# Nanobody designs against a Lactococcus DUF771 protein

The target is a DUF771 domain-containing protein from Lactococcus.

Target sequence: MVQNINVNLAIPIPDDMIVIKKTEFEELKQNEIKGQWVGMPDFVKHTGRSDVWLKAHVLNNINLRDRLDIENGGWVFYPRKGDKWLFKLSGLKDFVENEFSNYVGGSK

Starting nanobody, numbered sequentially rather than by an antibody scheme: QVQLQESGGGLVQAGGSLRLSCAASGITGRIDLMAWYRQTPGKQRERIAIITGNRRAQYVDSVKGRFTISRDDAKNTMYLQMNSLIPEDTAVYYCNLYEDGPFGNRQFWGRGTQVTVSS

Co-folded model of the target and the binder:
Amino acid sequence: MVQNINVNLAIPIPDDMIVIKKTEFEELKQNEIKGQWVGMPDFVKHTGRSDVWLKAHVLNNINLRDRLDIENGGWVFYPRKGDKWLFKLSGLKDFVENEFSNYVGGSK
Amino acid sequence: QVQLQESGGGLVQAGGSLRLSCAASGITGRIDLMAWYRQTPGKQRERIAIITGNRRAQYVDSVKGRFTISRDDAKNTMYLQMNSLIPEDTAVYYCNLYEDGPFGNRQFWGRGTQVTVSS
């Protein structure tokens, strides 16, 4: 049997700290990374895979390339002569969290 | 609707400088990537500079060290500082941006501004 006991507490919050809802914290964190673009070293860092591997299995994968391309609403800037790779950080993180495992274990 | 207006083009002697501006109006989302393109008659448009929201810039080799892209997000304006101009820089210069909105990124183009570099 579970019973509730109502108590009246005052819990001090240090001057250098605040209390916010978890949803508000996650929203602030997402807004911090909005609009940020990163390069290939960051993609390597987030995946633990070499740039050669990422190009072959993700970036130039025929099943992904069109969707990933920024010109089609994706998160990858595909370089031309003289360009470097650029990745929209929010899309990169979403891909790593939600899709990347499908490609590490082989073809799906 | 988003509209882009280039300015600052014109005629300049070789070795000279110009500063192009691109003002965006009608922005309802966040400006994402911004870029400058140029086109000579009979050729495809060439992207010559791009700048991200976190101020990462990159350039094609033909303009590296001579051109500098920048952006002022408070004014929704992008700039291209062009130094040490050569006749090969003669082209129509177009601004381009991507707006990140509720239906994904949408691409917009300016009408272009003529830059002519005389020898």
């Amino acid at each position: 049997m579970v019973q509730n006991i109502n108590v009246n507490l005052a819990i001090p919050i240090p001057d250098d700290m605040i209390v916010i809802k978890k949803t508000e914290f996650e929203e602030l964190k997402q807004n911090e990374i909005k609009g940020q673009w990163v390069g290939m070293p960051d993609f390597v860092k987030h995946t633990g895979r070499s740039d050669v591997w990422l190009k072959a299995h993700v970036l130039n994968n025929i099943n992904l390339r069109d969707r990933l391309d920024i010109e089609n609403g994706g998160w990858v800037f595909y370089p031309r002569k003289g360009d470097k790779w650029l990745f929209k950080l929010s899309g990169l993180k979403d891909f790593v969290e939600n899709e990347f495992s499908n490609y590490v274990g082989g073809s799906k | 609707q988003v509209q882009l207006q280039e300015s600052g083009g014109g005629l300049v002697q070789a070795g000279g400088s110009l500063r192009l501006s691109c003002a965006a109006s009608g922005i309802t989302g966040r400006i994402d990537l911004m870029a400058w393109y140029r086109q000579t008659p009979g050729k495809q448009r060439e992207r010559i500079a791009i700048i991200t929201g976190n101020r990462r810039a990159q350039y094609v080799d033909s303009v590296k060290g001579r051109f500098t892209i920048s952006r002022d997000d408070a004014k929704n304006t992008m700039y291209l500082q062009m130094n040490s101009l050569i006749p090969e820089d003669t082209a129509v210069y177009y601004c381009n941006l991507y707006e990140d909105g509720p239906f994904g990124n949408r691409q917009f183009w300016g009408r272009g501004t003529q830059v002519t570099v005389s020898s």

All structures and outcomes here come from prediction, not measurement.

## 1. Gly53Ser/Arg56Ile

The Gly53Ser/Arg56Ile change is predicted to help binding. In the binder's CDR2, Gly53 only grazes target Gly35 and Trp37, whereas Ser53 rests against Gly35 and hydrogen-bonds to its backbone. Ile56 trades the arginine's contact with target Val38 for light contact with Trp37 and Leu86. A small polar group beside exposed backbone and a hydrocarbon beside hydrophobic residues are both plausible gains. This becomes the best design so far.

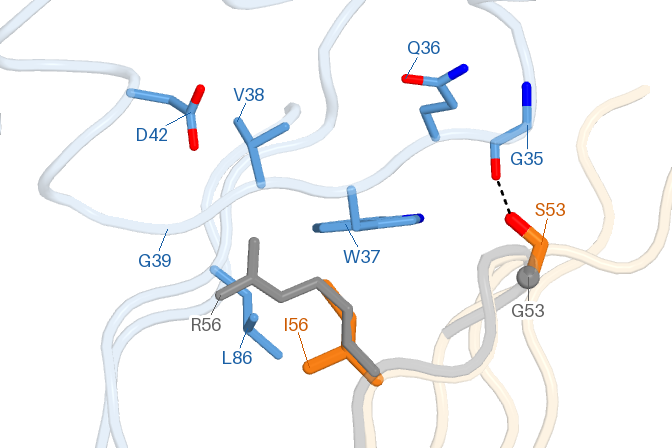
Gly53Ser/Arg56Ile near target Gly35, Trp37, Val38 and Leu86, with old side chains gray, new ones orange and target residues blue. These views use one predicted model apiece and draw its polar contacts as dashes; the text counts only contacts that most of the models share.

## 2. Asn54Asp/Ala57Thr/Gly101Leu

Variant Asn54Asp/Ala57Thr/Gly101Leu behaves in the model as a compromised binder. Like the asparagine, Asp54 in CDR2 lies against target Gln36 and Trp37 and hydrogen-bonds to the Trp37 backbone. Binder positions 57 and 101 make no steady contact before or after, and Ile56 settles closer to target Trp37. The contacts do not explain the decline, and the substitutions are dropped.

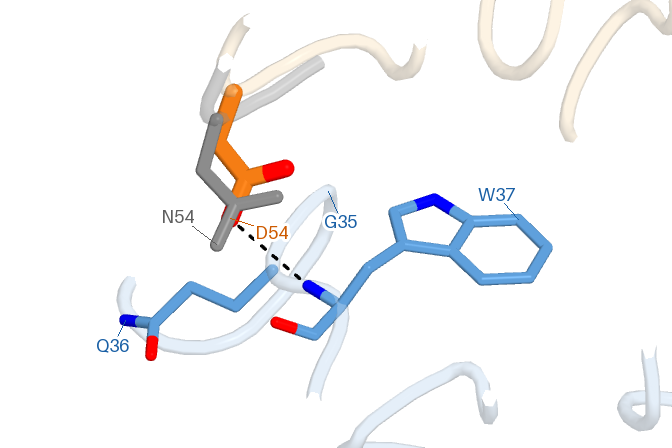
Asn54Asp beside target Gly35, Gln36 and Trp37.

## 3. Arg30Ser/Leu33Asn/Ile56Trp/Asn105Met

Computed scoring places Arg30Ser/Leu33Asn/Ile56Trp/Asn105Met far below the best design so far. The model cannot position this binder reliably, so only the old contacts are informative. Leu33 in CDR1 sits against target Trp37 and Ile70, while the other three replaced residues touch the target lightly. A polar asparagine may suit that hydrophobic patch poorly, and Trp56 may be too bulky. None is kept.

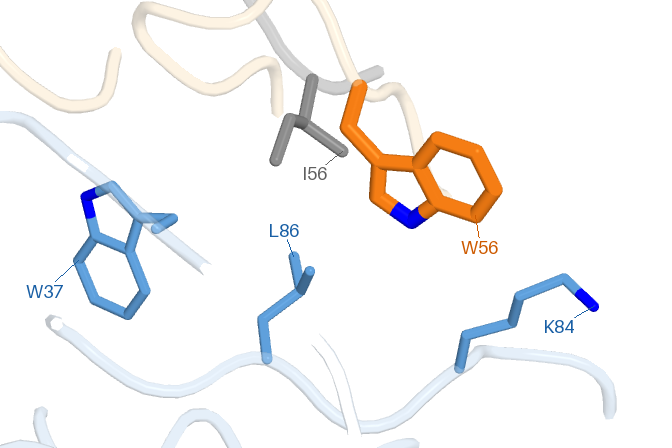
Ile56Trp near target Trp37, Lys84 and Leu86.

## 4. Arg30Trp/Asp32Tyr/Ser53Trp/Asn54Leu

Per the model, Arg30Trp/Asp32Tyr/Ser53Trp/Asn54Leu probably impairs recognition of the target severely. No dependable complex emerges. The variant removes the salt bridge from CDR1 Asp32 to target Lys88, along with the two CDR2 side chains that hydrogen-bond to the backbone of target Gly35 and Trp37. Large, mostly nonpolar replacements could both crowd this loop and leave its polar groups unpaired. They are discarded.

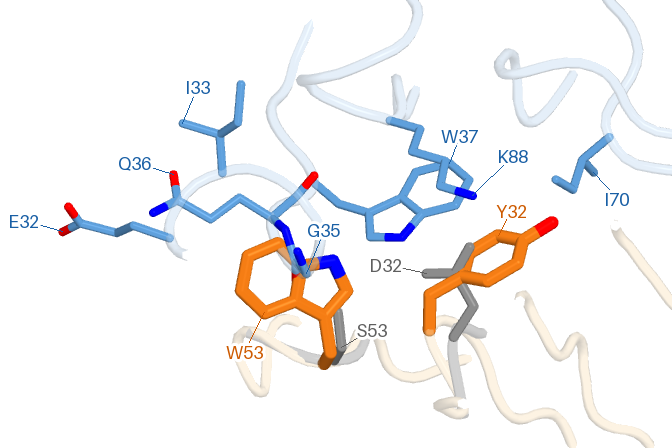
Ser53Trp and Asp32Tyr, overlaid on the earlier pose, near target Gly35, Trp37 and Lys88.

## 5. Tyr98Phe/Pro102Gly

The Tyr98Phe/Pro102Gly change in CDR3 is predicted to be roughly neutral for binding. Phe98 keeps the ring's contact with target Ile70 and adds Glu71, suggesting that the tyrosine hydroxyl is dispensable. Binder position 102 has no steady contact in either form. Binder Asn105 gains hydrogen bonds to target Lys88 and the Gly74 backbone, with no net benefit. The first design remains the best so far.

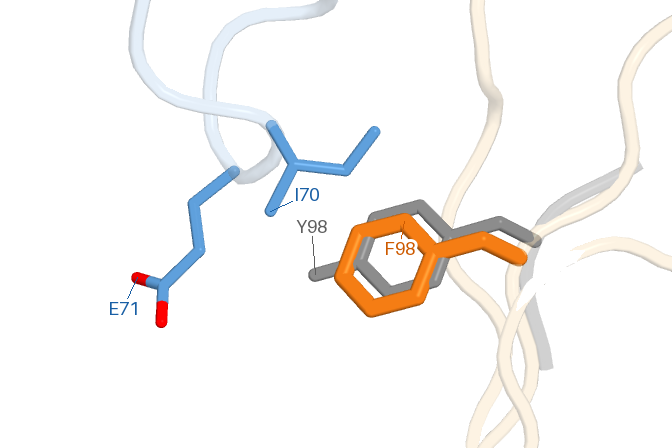
Tyr98Phe beside target Ile70 and Glu71.

## 6. Arg30Ile/Tyr98Phe/Asn105Ser

Variant Arg30Ile/Tyr98Phe/Asn105Ser is modelled as an improved binder. In CDR1, Ile30 rests against target Lys34, which the arginine only brushes, and may relieve repulsion between positive charges. In CDR3, the smaller Ser105 fits more closely against target Ile70 and Gly73, and Phe98 again reaches Glu71. Binder Leu33 and Thr52 gain contact with target Phe77 and Leu86, respectively. The credit cannot be divided, and all three substitutions carry forward.

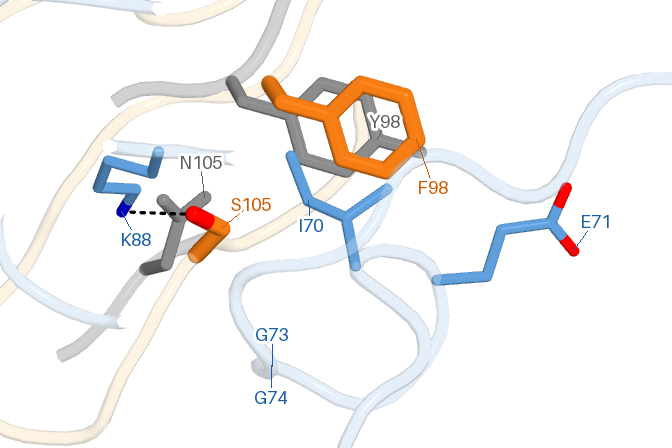
Asn105Ser and Tyr98Phe near target Ile70, Glu71 and Gly73.

## 7. Thr52Ser/Asn54Arg/Phe98Tyr/Gly104Lys

Thr52Ser/Asn54Arg/Phe98Tyr/Gly104Lys scores far below the best design so far in the prediction. Its placement is uncertain. Serine lacks the methyl group of Thr52, which lies against target Trp37 and Leu86, and arginine may be too long to reproduce Asn54's hydrogen bonds to target Gln36 and Trp37. Lys104 adds bulk and charge near target Gly73. Tyr98, tolerated earlier, is a less likely cause. The set is dropped.

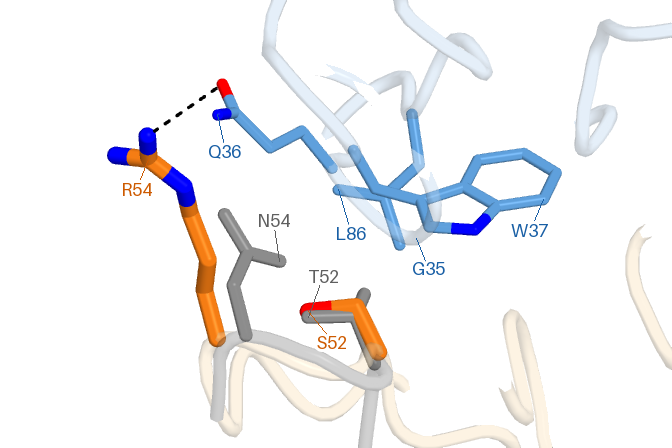
Asn54Arg and Thr52Ser near target Gln36, Trp37 and Leu86.

## 8. Asp32Trp/Leu33Val/Ile56Met/Tyr59Asn

According to the model, Asp32Trp/Leu33Val/Ile56Met/Tyr59Asn probably weakens recognition of the target greatly. No binding arrangement is trustworthy. Trp32 cannot form a salt bridge with target Lys88, and valine may be too short to span target Trp37, Ile70 and Phe77 as Leu33 does. The replaced CDR2 residues, Ile56 and Tyr59, have little or no contact to lose. Nothing carries forward.

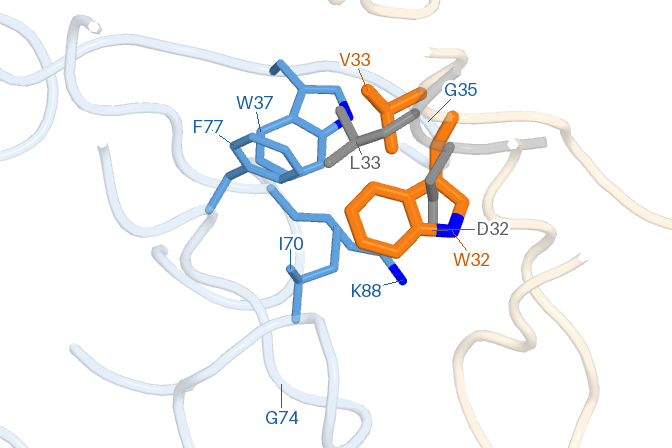
Asp32Trp and Leu33Val near target Trp37, Ile70, Phe77 and Lys88.

## 9. Ile30Asp/Leu33Val/Thr52Lys/Asp100Gly

The Ile30Asp/Leu33Val/Thr52Lys/Asp100Gly change is expected to hurt binding badly. The model finds no convincing placement. Gly100 removes CDR3's salt bridge to target Lys88, Val33 again shortens a central hydrophobic side chain, and Lys52 brings charge to a position beside target Trp37 and Leu86. Asp30 replaces the nonpolar contact with target Lys34. Any of these could contribute, and none is retained.

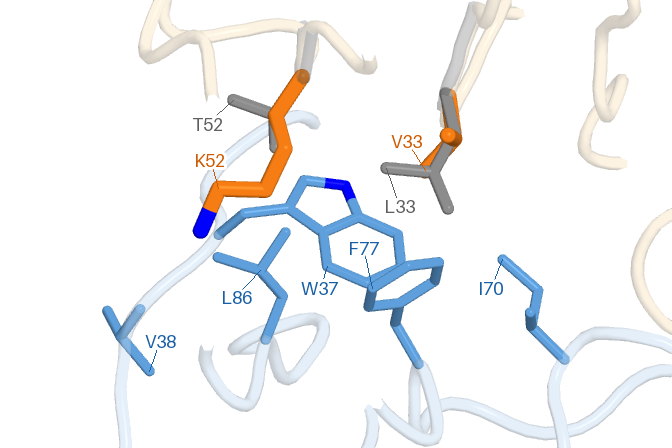
Leu33Val and Thr52Lys, overlaid on the earlier pose, near target Trp37, Phe77 and Leu86.

## 10. Asp32Val/Ser53Asn/Phe98Lys

Variant Asp32Val/Ser53Asn/Phe98Lys behaves computationally as a heavily compromised binder. Val32 still touches target Trp37 and Lys88 but forfeits the salt bridge. Asn53 keeps the hydrogen bond to target Gly35 and adds one to Trp37, while Lys98 and framework Arg47 both pair with target Glu71. Meanwhile, binder Leu33 loses target Trp37 and Ile70, and Thr52 loses Leu86. The new polar contacts apparently cannot offset these losses, and the variant is set aside.

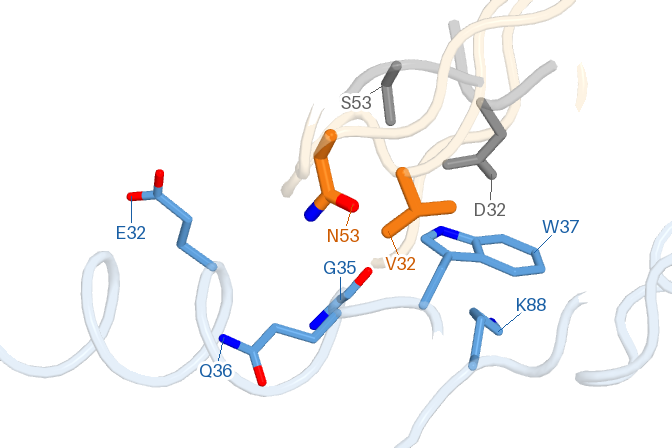
Ser53Asn and Asp32Val near target Gly35, Trp37 and Lys88.

## 11. Ile30Asp/Ile56Phe

Predicted scoring puts Ile30Asp/Ile56Phe far beneath the best design so far. Asp30 forms a salt bridge with target Lys34, and Phe56 leans on target Leu86. However, binder Thr52 loses Leu86, Asn54 loses its hydrogen bond to target Gln36, and Asp32 fits less closely against target Lys88. The ring may displace its CDR2 neighbors, and an exposed salt bridge may be worth little. Neither substitution is kept.

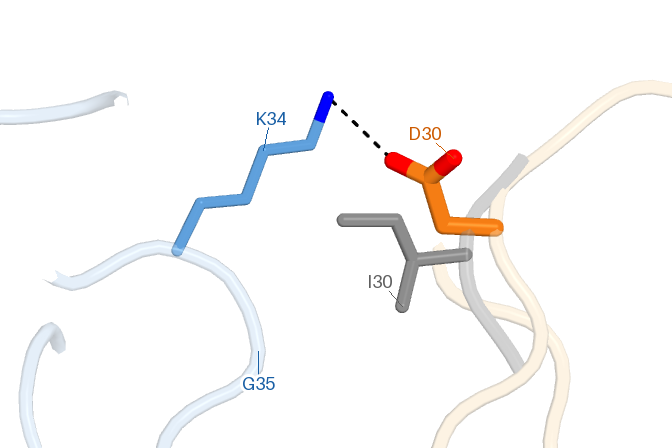
Ile30Asp beside target Lys34 and Gly35.

## 12. Asp32Ser/Leu33Ile/Ile50Thr

Per the model, Asp32Ser/Leu33Ile/Ile50Thr probably impairs recognition of the target. Ser32 stays against target Trp37, hydrogen-bonding through its own backbone, but loses Lys88. Ile33 retains target Trp37 and Phe77 but not Ile70, so branching may matter even at equal size. In CDR2, Thr50 still meets Phe77, with a more polar side chain, and Asn54 loses its bond to target Gln36. The variant is dropped.

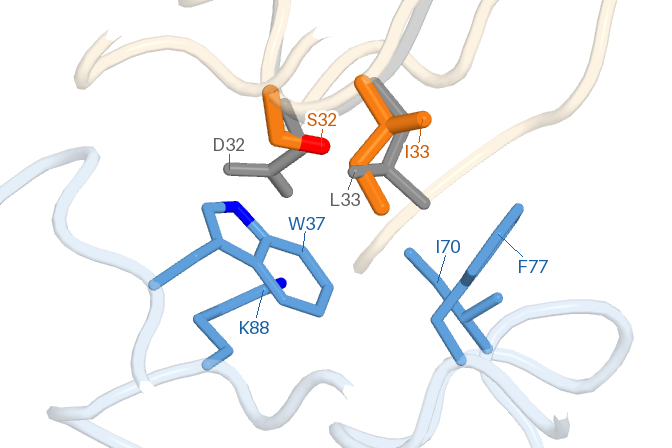
Leu33Ile and Asp32Ser near target Trp37, Ile70, Phe77 and Lys88.

## 13. Ile30Leu/Thr52Tyr/Ile56Lys

The Ile30Leu/Thr52Tyr/Ile56Lys change is predicted to hurt binding substantially. The complex is too uncertain to read new contacts. Thr52 and Ile56 both face target Trp37 and Leu86, where a tyrosine may not fit and a lysine offers a poor chemical match. Leu30 is a milder change beside target Lys34. All three are discarded.

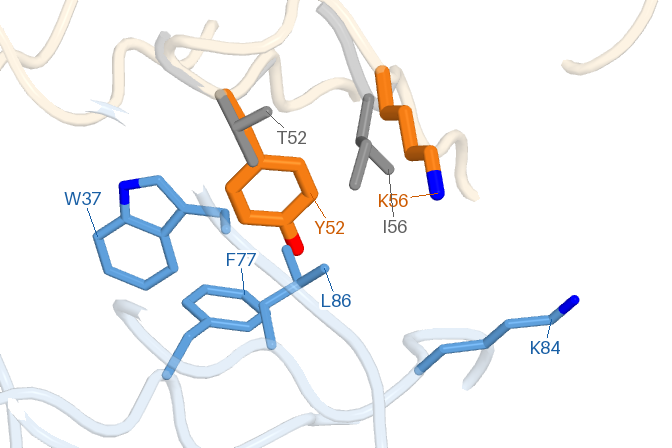
Thr52Tyr and Ile56Lys, overlaid on the earlier pose, near target Trp37 and Leu86.

## 14. Ile30Met/Asp32Tyr/Ser53Thr

Variant Ile30Met/Asp32Tyr/Ser53Thr is modelled as a much poorer binder. Met30 touches target Lys34 and Gly35, and Thr53 keeps the hydrogen bond to Gly35 but not the close fit. Tyr32 gives up the salt bridge to target Lys88 and extends to Ile70. Binder Leu33 loses target Trp37 and Ile70, possibly crowded out by that ring, and Thr52 loses Leu86. The sixth design remains the best so far.

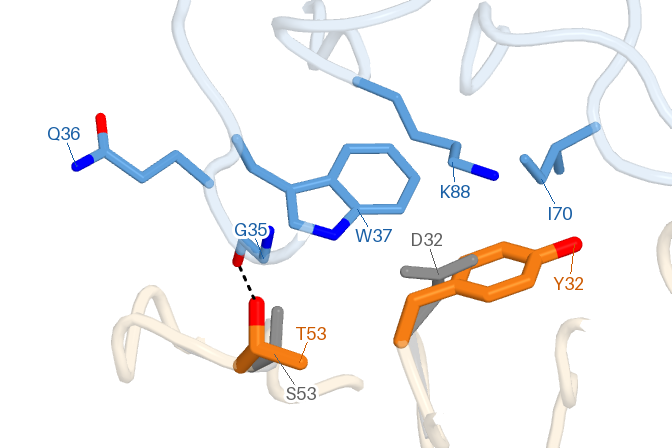
Asp32Tyr and Ser53Thr near target Gly35, Trp37, Ile70 and Lys88.

## 15. Gly29Asn/Gly101Val/Pro102Gly/Phe103Pro

Computed scoring places Gly29Asn/Gly101Val/Pro102Gly/Phe103Pro above the best design so far. None of the old residues contacts the target steadily. Now Asn29 in CDR1 brushes target Lys34, while in CDR3 Val101 grazes target Lys88, the Gly102 backbone hydrogen-bonds to it, and Pro103 skims a patch including target Ser90, Gly91 and Asp94. Binder Arg47 gains a salt bridge to target Glu71 and Ile56 settles against Trp37, although Thr52 loses Leu86 and Asn54 its bond to Gln36.

Pro102Gly brings no such backbone bond in design 5, so the combination may be reshaping CDR3. All four substitutions carry forward.

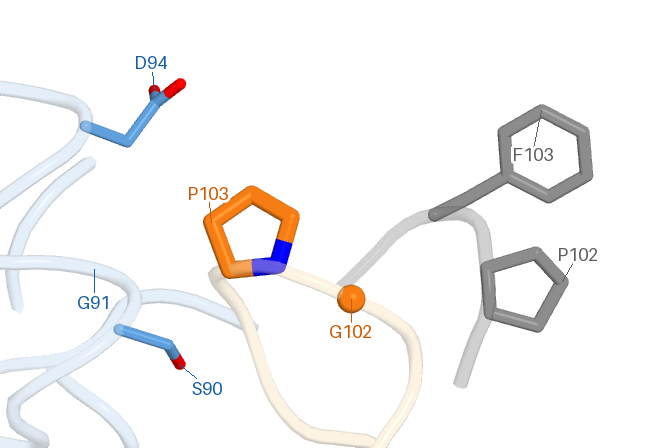
Phe103Pro and Pro102Gly near target Ser90, Gly91 and Asp94, with the old binder overlaid on the new pose.

## 16. Leu33Gly/Ser53Phe/Asn54Tyr

In the model, Leu33Gly/Ser53Phe/Asn54Tyr probably damages recognition of the target severely. Gly33 abandons target Ile70 and Phe77 and only grazes Trp37. The rings at binder positions 53 and 54 still touch target Gly35, but the hydrogen bonds these positions made to Gly35 and Trp37 vanish. Contact alone seems a poor substitute for pairing with the target's backbone. The variant is not kept.

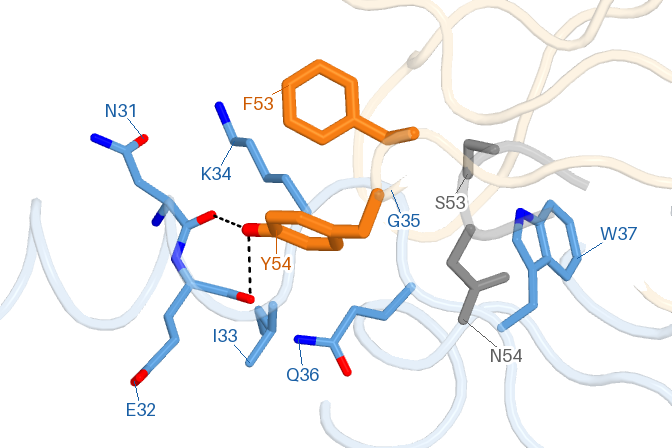
Asn54Tyr and Ser53Phe near target Gly35, Gln36 and Trp37.

## 17. Ile30Phe/Thr52Val

The Ile30Phe/Thr52Val change is computed to hurt binding. Phe30 keeps target Lys34 and Gly35, and Val52 keeps Trp37, so the direct contacts do not explain the result. Elsewhere, binder Asp100 loses a salt bridge with target Lys34, and Ile56 slips from Trp37. The larger ring or the missing threonine hydroxyl may shift neighboring residues. Both are dropped.

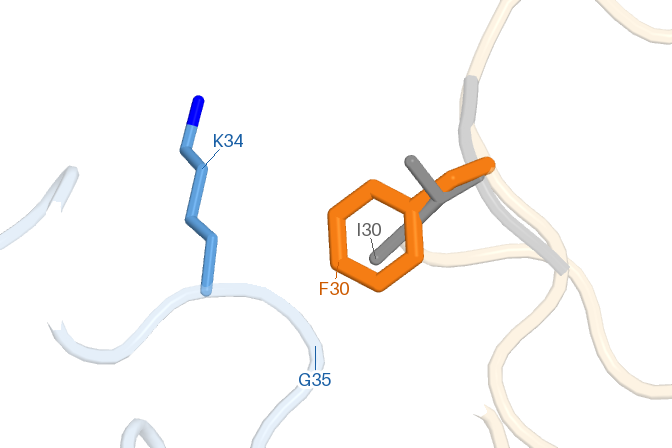
Ile30Phe beside target Lys34 and Gly35.

## 18. Ile30Glu/Phe98Lys

Variant Ile30Glu/Phe98Lys behaves as a weaker binder in the prediction. Glu30 only skims target Lys34 and Gly35, while Lys98 again pairs with target Glu71. Binder Asp100 loses its salt bridge to Lys34, and Asp32 and Ser105 loosen from target Trp37 and Ile70, respectively. Matching nearby charges apparently does not repay the lost fit, and neither substitution is retained.

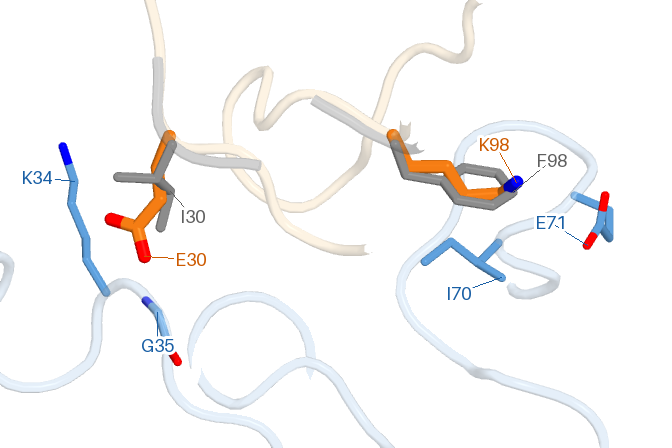
Phe98Lys and Ile30Glu near target Lys34, Gly35, Ile70 and Glu71.

## What this target wants from a binder

Design 15 is the best overall, combining the substitutions of designs 1, 6 and 15. It is predicted to bind far better than the starting nanobody, with a confidently modelled interface.

Final sequence: QVQLQESGGGLVQAGGSLRLSCAASGITNIIDLMAWYRQTPGKQRERIAIITSNRIAQYVDSVKGRFTISRDDAKNTMYLQMNSLIPEDTAVYYCNLFEDVGPGSRQFWGRGTQVTVSS

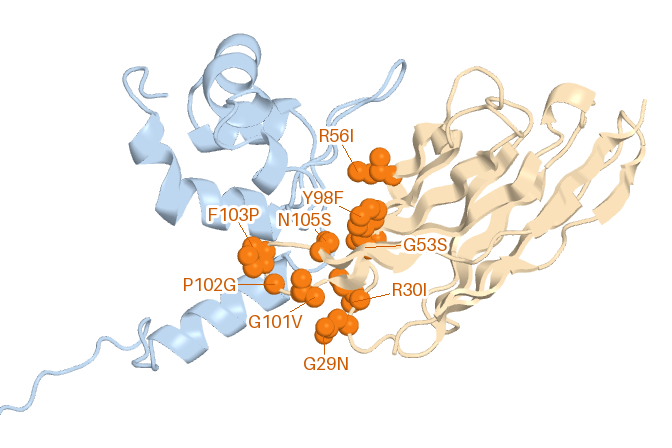
The final complex, with the target pale blue, the binder pale orange and side chains that differ from the start as orange spheres.

Every design changes several residues, so preferences at single positions are inferences. The predictions favor moderately sized side chains against the target's hydrophobic residues: binder Leu33 spanning Trp37, Ile70 and Phe77, Ile50 on Phe77, Thr52 and Ile56 on Trp37, and a ring at position 98 on Ile70. Binder Ile30 suits target Lys34 and Gly35.

The backbone of target Gly35 and Trp37 is best served by small hydrogen-bonding partners, binder Ser53 and Asn54. Target Lys88 draws salt bridges from binder Asp32 and Asp100 and hydrogen bonds from the backbones of Gly102 and Gly104, with a compact Ser105 fitting against target Ile70 and Gly73. The unchanged Arg47 pairs with target Glu71 and Asp83, and Gln58 bonds to the target Lys84 backbone.

The predictions disfavor designs that replace binder Asp32 or Leu33, put aromatic bulk at positions 52 to 54 or 56, or trade the nonpolar side chains at 30 and 98 for charged ones, even when a new salt bridge forms.